The target was a bacterial mRNA interferase: MTWKWGVFLADLNPVIGSEQKGKRPVLVVSDEDFNSLMPVVTVVPITSLKPRRRVYPNEAMLEKGVAGLEARSLALAHQIRTISKERLVTRIGVVTEEAVRGAVVDALKVHLNI

The starting antibody Fv (heavy chain H: and light chain L:, each numbered sequentially) was: VH: QVQLQESGPGLVKPSETLSLTCTVSGFSIRRRFWHWVRQAPGKGLEWLGVIHFFGFDIYNTPFTSRLTISVDTSKNQFSLKLSSVTAADTAVYYCARLANGAFDHWGQGTLVTVSS VL: EIVLTQSPDFQSVTPKEKVTITCRASQSIDDGLHWYQQKPDQSPKLLIKHASELESGIPSRFSGSGSGTDFTLTINSLEAEDAATYYCQQTYETPFTFGQGTKLEIK

Folding the sequences together gives this model.
Amino acid sequence: MTWKWGVFLADLNPVIGSEQKGKRPVLVVSDEDFNSLMPVVTVVPITSLKPRRRVYPNEAMLEKGVAGLEARSLALAHQIRTISKERLVTRIGVVTEEAVRGAVVDALKVHLNI
Amino acid sequence: QVQLQESGPGLVKPSETLSLTCTVSGFSIRRRFWHWVRQAPGKGLEWLGVIHFFGFDIYNTPFTSRLTISVDTSKNQFSLKLSSVTAADTAVYYCARLANGAFDHWGQGTLVTVSS
Amino acid sequence: EIVLTQSPDFQSVTPKEKVTITCRASQSIDDGLHWYQQKPDQSPKLLIKHASELESGIPSRFSGSGSGTDFTLTINSLEAEDAATYYCQQTYETPFTFGQGTKLEIK
Repeated sequence: MTWKWGVFLADLNPVIGSEQKGKRPVLVVSDEDFNSLMPVVTVVPITSLKPRRRVYPNEAMLEKGVAGLEARSLALAHQIRTISKERLVTRIGVVTEEAVRGAVVDALKVHLNI
Repeated sequence: QVQLQESGPGLVKPSETLSLTCTVSGFSIRRRFWHWVRQAPGKGLEWLGVIHFFGFDIYNTPFTSRLTISVDTSKNQFSLKLSSVTAADTAVYYCARLANGAFDHWGQGTLVTVSS
Repeated sequence: EIVLTQSPDFQSVTPKEKVTITCRASQSIDDGLHWYQQKPDQSPKLLIKHASELESGIPSRFSGSGSGTDFTLTINSLEAEDAATYYCQQTYETPFTFGQGTKLEIK
């Protein structure tokens, strides 16, 4: 797939309030057919997992090496965001593991109560 | 399994409206995106446009003033209307489903001839 | 609009030969290119999606490769039933576009 399950470096500036900012890895979670037809994609931001960070059910663990990530990381389903494709700078990798894809979907279901 | 079938008049007079319907079976039209593609005799494939049942549509640029695609969810159908037709609109018309980035199901096609 | 240019337009081939068809995009489309087979009086049939993913039920003699602007469809040992016109098509951005087609005939 060209976008879905891809991890991209995204430029999230400018932002407002508590929104994630700067250049950050994001995971595309929107449907691929939508992705091919529209100038936007829906993403969840990825952050590195800090030693004392709790992992909540609306977050998904991405082990080191998943999608080419250099550190153990979290997909933040509670920070789901639709962004312009123009914010996508470069492709880092792709999540191919069904268990990891399932964990991301589960985190989204928890967050959205669906 | 998923099947698509085009239906409508095979002959349309110049300046009138070409009207076709695609009936979808084995899959809900409320899911995915539904497309029309045509092929003039002896020519290549031309993408006409797409619809989602929410009325979200995109048309290929040459057709924006003449083409309307619509959905009837109660009949699990989507339709094409092309106004002010000429002989250049003579083609085989296909409906198709986009899934996972590609057209995985096509109707059998219906020839529409524009002639006096 | 993204233009897809196929080569060759036409090829006459002997059974069991290897056939290569190319598609060149006017800009990078990553892996957003797909291949279809169309036999006379039939609808197109999906062969390859996302440049290299073989569609379920398609014989393994068909393969695809490429990324960016240059893409290739390969038929490793041509069979008589493979006589058809082949189209590449992109879904990287609207309007979706097709290559002009490559017609294969069997000698």

All structures and binding outcomes here were computed, and none was measured experimentally.

## Trial 1

With H:F56I/L:G32R, predicted affinity fell sharply, and the starting design remained the baseline. H:Phe56 had rested against target Met38, while L:Gly32 had only grazed target Thr2. The variant could not be placed reliably, so its contacts were unknown. Arginine may have needed more room than the glycine site offered.

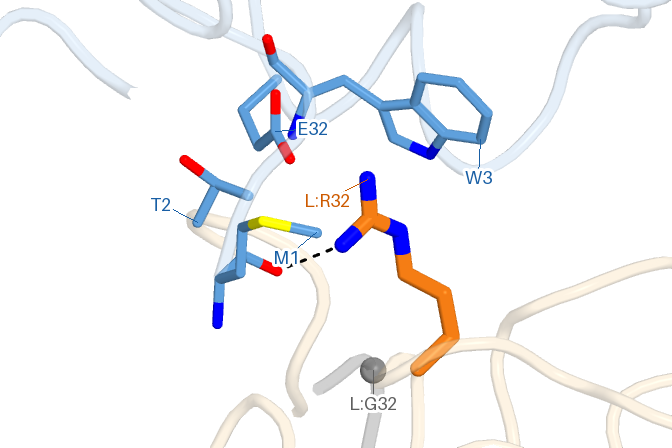
L:G32R is shown near target Met1, Thr2, Trp3 and Glu32, with the old side chain gray, the new one orange and the target blue. In every panel, a dashed line is a polar contact in that particular model; the description keeps to bonds found in a majority of the models.

## Trial 2

H:G101S/L:T91S was computed to be favorable and became the baseline. In CDR-H3, H:Ser101 kept glycine's backbone hydrogen bond to target Asp33 and added hydrogen bonds to target Ser36 and the backbone of target Glu32. Position L:91 only brushed target Trp3 and Ser36 with either side chain. The small hydroxyl at H:101 was therefore the likelier source of the gain, though neither edit was tested alone.

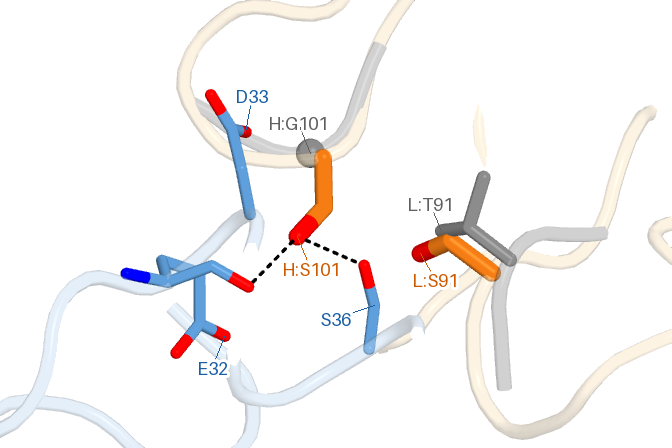
H:G101S/L:T91S is shown with target Glu32, Asp33 and Ser36.

## Trial 3

H:L98M/L:D31S raised predicted affinity, and both edits were carried forward. H:Met98 lay against target Asp33 and Leu37 as leucine had, and L:Ser31, like aspartate, hydrogen-bonded to target Thr2, now partly through its own backbone. Packing was lost between L:Tyr92 and target Thr2 and between L:Thr94 and target Leu37, so the contacts did not readily explain the gain.

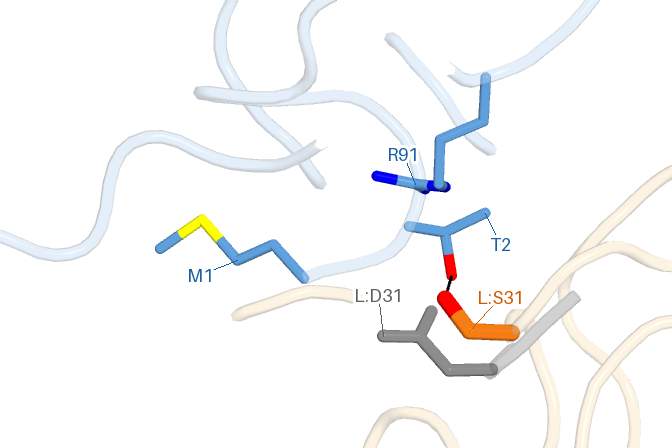
L:D31S is shown with target Met1, Thr2 and Arg91.

## Trial 4

The H:S101R/L:S31L variant was expected to be a much weaker binder and was dropped. The edits replaced serines that had hydrogen-bonded to target Glu32, Asp33 and Ser36 (H:101) and to target Thr2 (L:31). No dependable binding geometry emerged. Arginine was plausibly too long for the polar niche that serine occupied.

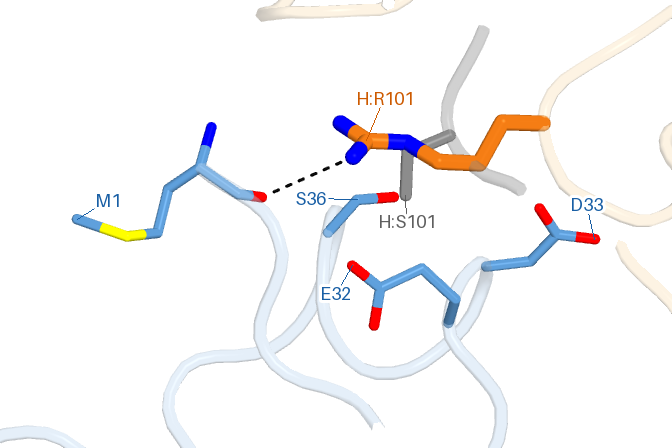
H:S101R is shown with target Met1, Glu32, Asp33 and Ser36.

## Trial 5

H:F33H/H:M98H was computed to be strongly unfavorable, leaving the baseline in place. H:Phe33 had covered target Asp33, Phe34 and Leu37, but histidine reached only Leu37. H:His98 gave up methionine's packing and merely skimmed target Asp33 and Ser36. These polar rings seemed a poor match for a largely hydrophobic helix face.

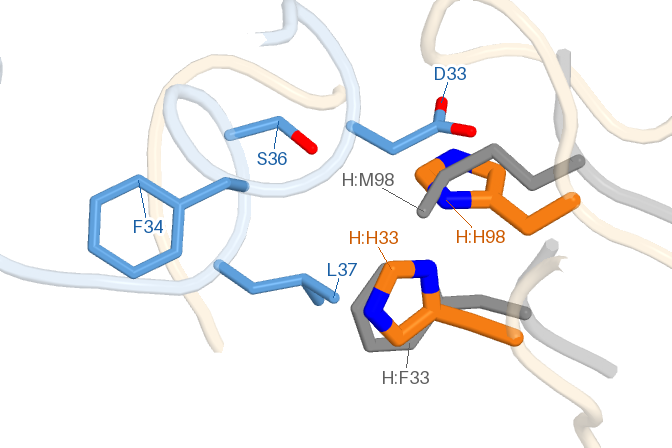
H:F33H/H:M98H is shown with target Asp33, Phe34, Ser36 and Leu37.

## Trial 6

After H:F33A/H:M98K, predicted affinity dropped steeply, and neither edit was kept. The old side chains had together covered target Asp33, Phe34 and Leu37, whereas the variant's placement was uncertain. Alanine probably left a gap, while lysine may have brought a charge against target Leu37 that nearby Asp33 could not offset.

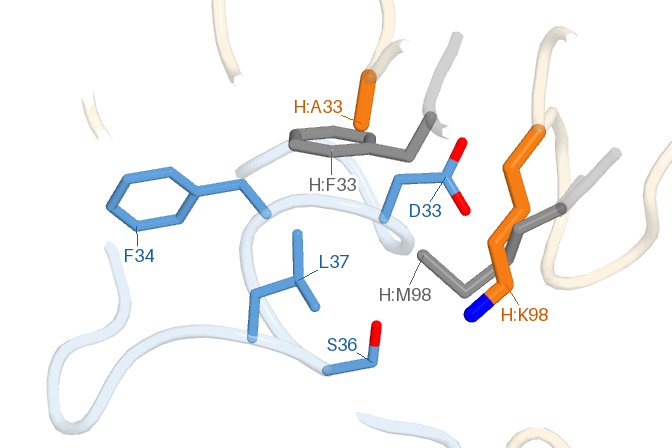
H:F33A/H:M98K is shown with target Asp33, Phe34, Ser36 and Leu37.

## Trial 7

H:M98Q/L:G32S was expected to give a weaker binder and was set aside. H:Gln98 still touched target Asp33 but traded packing on target Leu37 for a hydrogen bond to target Ser36, which lost its bond to H:Ser101. L:Ser32 hydrogen-bonded to target Thr2 in place of glycine's backbone bond, while L:Ser31 and L:His50 lost some of their bonding to that threonine. The new polar groups apparently displaced existing interactions.

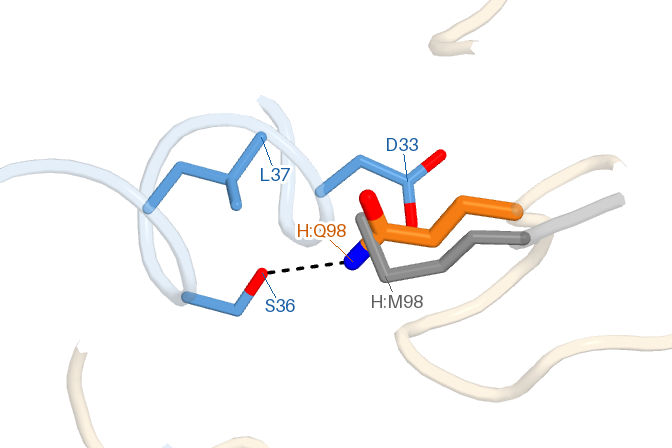
H:M98Q is shown with target Asp33, Ser36 and Leu37.

## Trial 8

For H:S101Y/L:Y92S, predicted affinity fell far below the baseline, which stood. H:Ser101 had bonded to target Glu32, Asp33 and Ser36, and L:Tyr92 had leaned on target Trp3. Without a trustworthy model of the variant, crowding at the helix and lost aromatic packing were both possible causes.

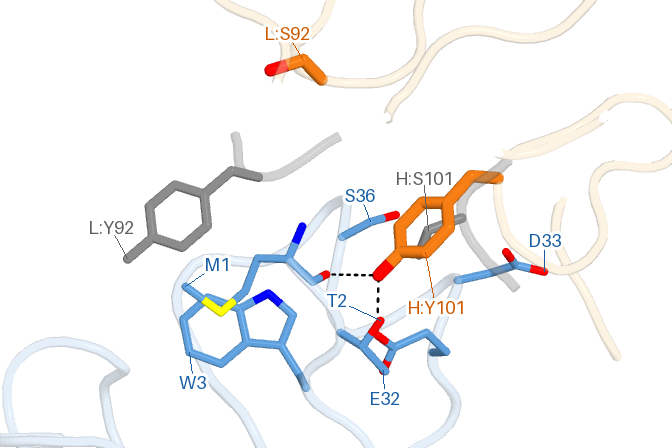
H:S101Y/L:Y92S is shown with target Trp3, Glu32, Asp33 and Ser36.

## Trial 9

H:S101V/L:G32H was computed to be highly unfavorable and was discarded. H:Val101 kept the backbone bond to target Asp33 and touched target Glu32, but lost serine's hydrogen bonds to Glu32 and Ser36. L:His32 exchanged glycine's bond to target Thr2 for packing and bonded to the backbone of target Met1, while L:His50 lost its hold on target Thr2 and Glu32. The added packing seemingly could not replace the polar network.

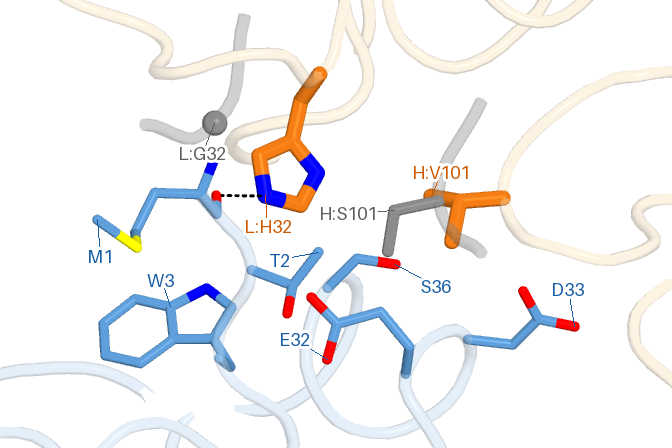
H:S101V/L:G32H is shown with target Met1, Thr2, Glu32, Asp33 and Ser36.

## Trial 10

With H:S101W/L:D30W, the design was expected to bind far more weakly, so the baseline held. The edits removed the serine hydroxyl beside target Glu32 and Ser36 and the carboxylate that had formed a salt bridge with target Arg91. The resulting complex was too uncertain to interpret, but tryptophan was probably too bulky at H:101.

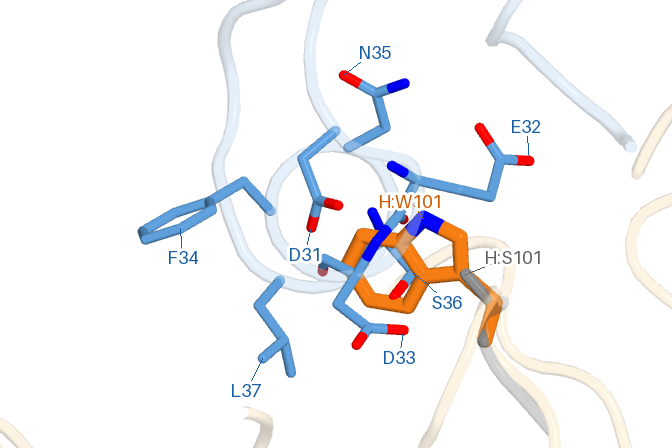
H:S101W, laid onto the earlier design's pose, is shown with target Asp31 through Leu37.

## Trial 11

H:V50I/H:F54L lowered predicted affinity and was not retained. H:Ile50 touched target Leu37 as valine had, but H:Leu54 did not sustain phenylalanine's contact with target Phe34. H:Phe56 and H:Ile58 also came away from target Met38 and Leu37, respectively. Looser CDR-H2 packing may have outweighed a new backbone hydrogen bond from L:Ser91 to target Ser36.

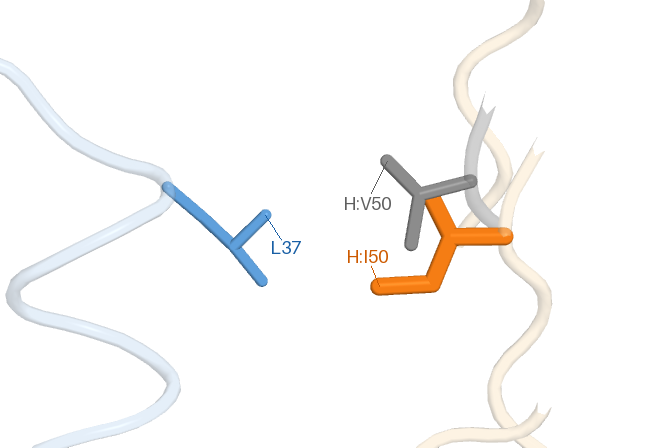
H:V50I is shown with target Leu37.

## Trial 12

H:R32K/H:F56W left predicted affinity about the same, and the baseline was kept. H:Lys32 lost arginine's salt bridge to target Asp33, whereas the larger ring of H:Trp56 reached target Leu37 as well as Met38. The effects may have cancelled, or both may have been small.

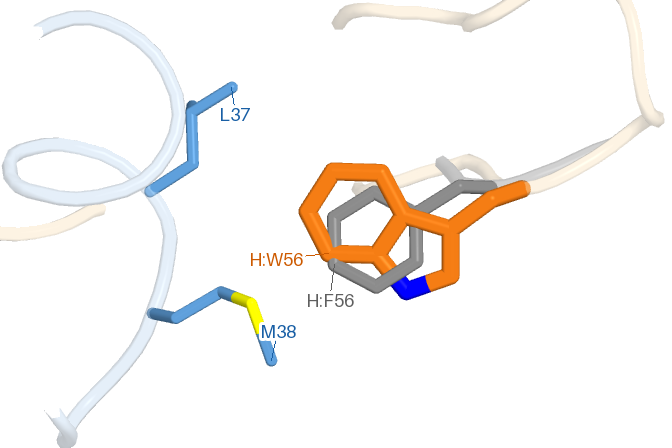
H:F56W is shown with target Leu37 and Met38.

## Trial 13

H:M98Y/L:G32Y was computed to be very unfavorable and went no further. Methionine had fitted against target Asp33 and Leu37, and glycine's backbone had bonded to target Thr2. The variant found no convincing position on the target, perhaps because one or both sites lacked space for a rigid ring.

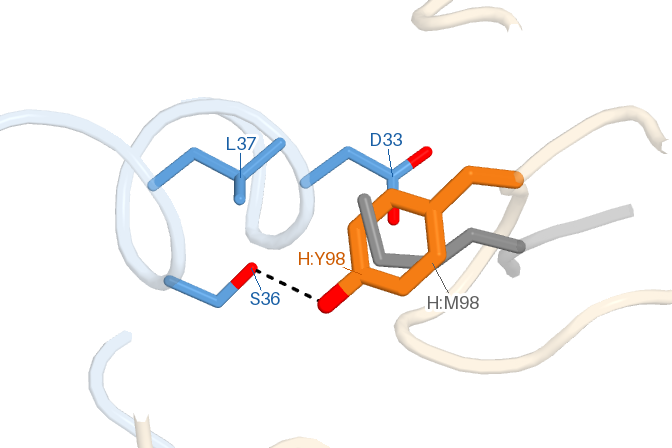
H:M98Y is shown with target Asp33, Ser36 and Leu37.

## Trial 14

H:F54W/H:S101R brought a large fall in predicted affinity and was rejected. H:Phe54 had contacted target Phe34, and H:Ser101 had bonded to the same helix, but the new contacts could not be established. The resemblance to trial 4 pointed to H:Arg101, suggesting that fit mattered more than a charge complementary to target Glu32 and Asp33.

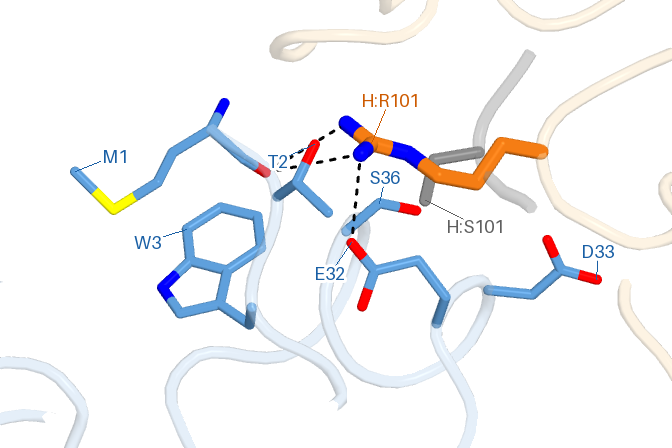
H:S101R is shown with target Met1 through Trp3, Glu32, Asp33 and Ser36.

## Trial 15

L:E53I/L:S91M was computed to be roughly neutral and was not adopted. L:Ile53 lost glutamate's hydrogen bond to the backbone of target Met1, while L:Met91 gained a backbone bond to target Ser36. Elsewhere, L:Tyr92 gained packing on target Thr2, but H:Val50 and H:Phe56 lost theirs on target Leu37 and Met38. Contacts appeared to shift without net benefit.

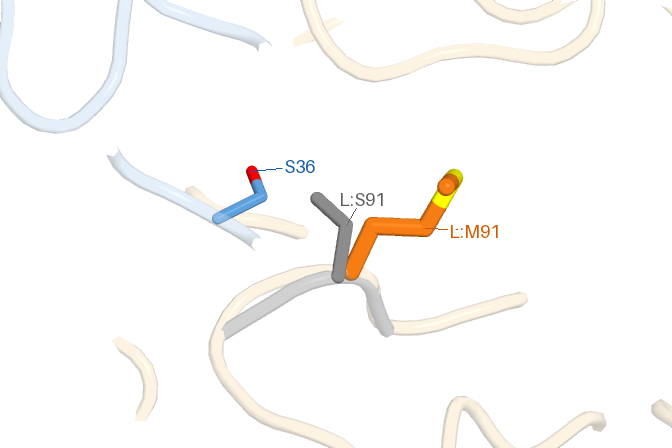
L:S91M is shown with target Ser36.

## Trial 16

The L:S31A/L:E53L variant was expected to bind about as well as the baseline, which stayed. Both nonpolar replacements barely reached the target, giving up hydrogen bonds to its Thr2 and Met1, while L:Tyr92 gained packing on Thr2. Those bonds seemed dispensable, perhaps because water could replace them.

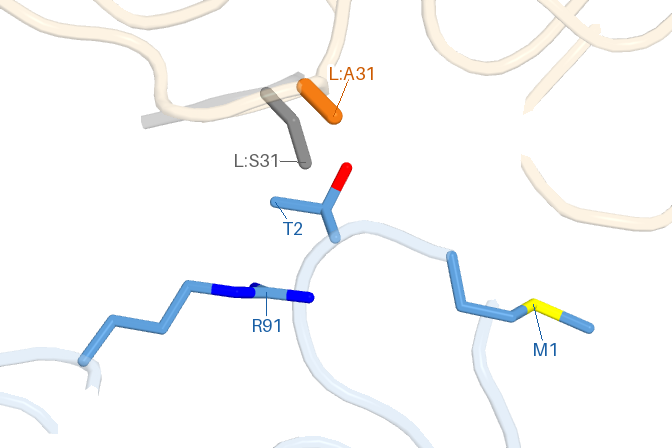
L:S31A is shown with target Met1, Thr2 and Arg91.

## Trial 17

With H:A99V/L:Y92K, predicted affinity fell greatly, and the edits were dropped. H:Val99, like alanine, only grazed target Asp33. L:Lys92 still lay against target Trp3, and L:Ser31 gained a hydrogen bond to target Arg91. The contacts did not explain the fall, though lysine may have been a poorer partner for tryptophan than tyrosine's ring.

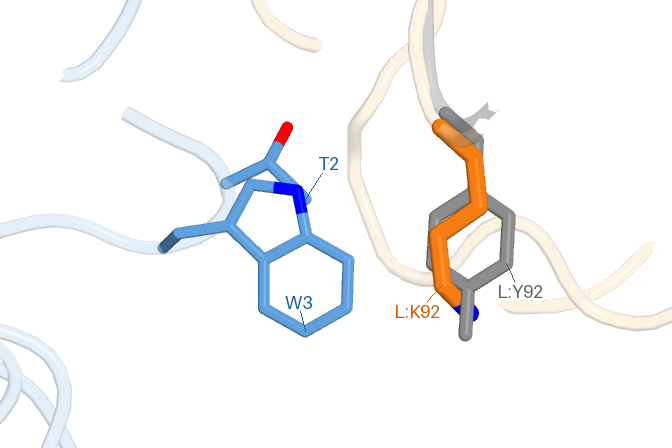
L:Y92K is shown with target Thr2 and Trp3.

## Trial 18

H:A99H/L:S31V was expected to make a stronger binder and became the baseline. L:Val31 replaced hydrogen bonding to target Thr2 with packing, while H:His99 remained at the fringe of target Asp33. L:Thr94 regained contact with target Leu37, and H:Arg32 lost its salt bridge to target Asp33. Better nonpolar packing may have helped, but the edits' contributions could not be separated.

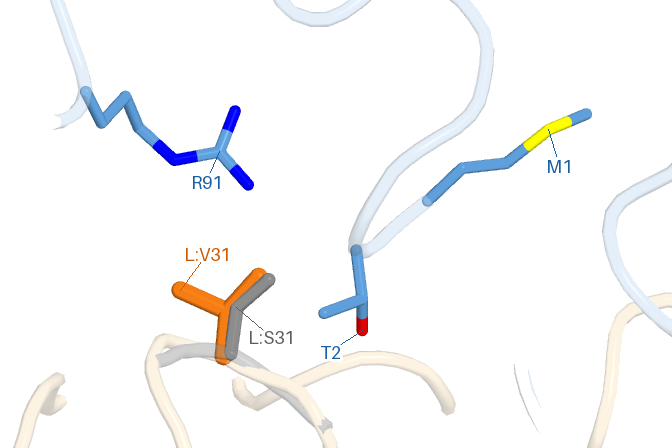
L:S31V is shown with target Met1, Thr2 and Arg91.

## Final design

The best design came from trial 18 and carried H:L98M/H:A99H/H:G101S/L:D31V/L:T91S relative to the start. Its predicted affinity was far higher than the starting design's, and its interface was modelled with confidence.

Its sequence was: VH: QVQLQESGPGLVKPSETLSLTCTVSGFSIRRRFWHWVRQAPGKGLEWLGVIHFFGFDIYNTPFTSRLTISVDTSKNQFSLKLSSVTAADTAVYYCARMHNSAFDHWGQGTLVTVSS VL: EIVLTQSPDFQSVTPKEKVTITCRASQSIDVGLHWYQQKPDQSPKLLIKHASELESGIPSRFSGSGSGTDFTLTINSLEAEDAATYYCQQSYETPFTFGQGTKLEIK

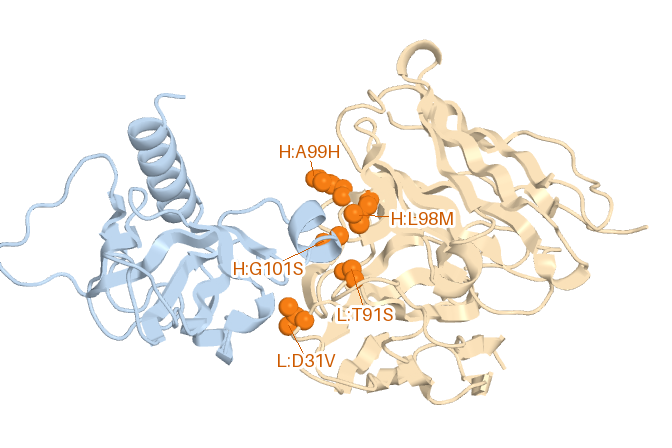
The final complex is shown with the target pale blue, the binder pale orange and the side chains that differ from the start as orange spheres.

## What the predictions favored

Because edits came in pairs, these preferences were inferred. Against target Glu32, Asp33 and Ser36, the predictions favored a small hydrogen-bonding serine at H:101, supported by the backbone of H:Asn100. Around target Phe34, Leu37 and Met38, they favored hydrophobic cover: phenylalanine at H:33, methionine or leucine at H:98 and an aromatic ring at H:56, with H:Val50, H:Ile58, L:Thr94 and L:Phe96 surrounding Leu37.

At the target's N-terminus, they favored glycine at L:32, hydrogen bonding from L:His50 to target Thr2, and tyrosine at L:92 against target Trp3. L:Asp30 paired with target Arg91, though its value was never isolated. L:31 accepted serine, alanine or valine, L:53 and L:91 tolerated change, and the H:Arg32 salt bridge appeared optional.

The predictions argued against anything larger than serine at H:101, any side chain at L:32, polar or aromatic replacements at H:98, and loss of H:Phe33 or L:Tyr92.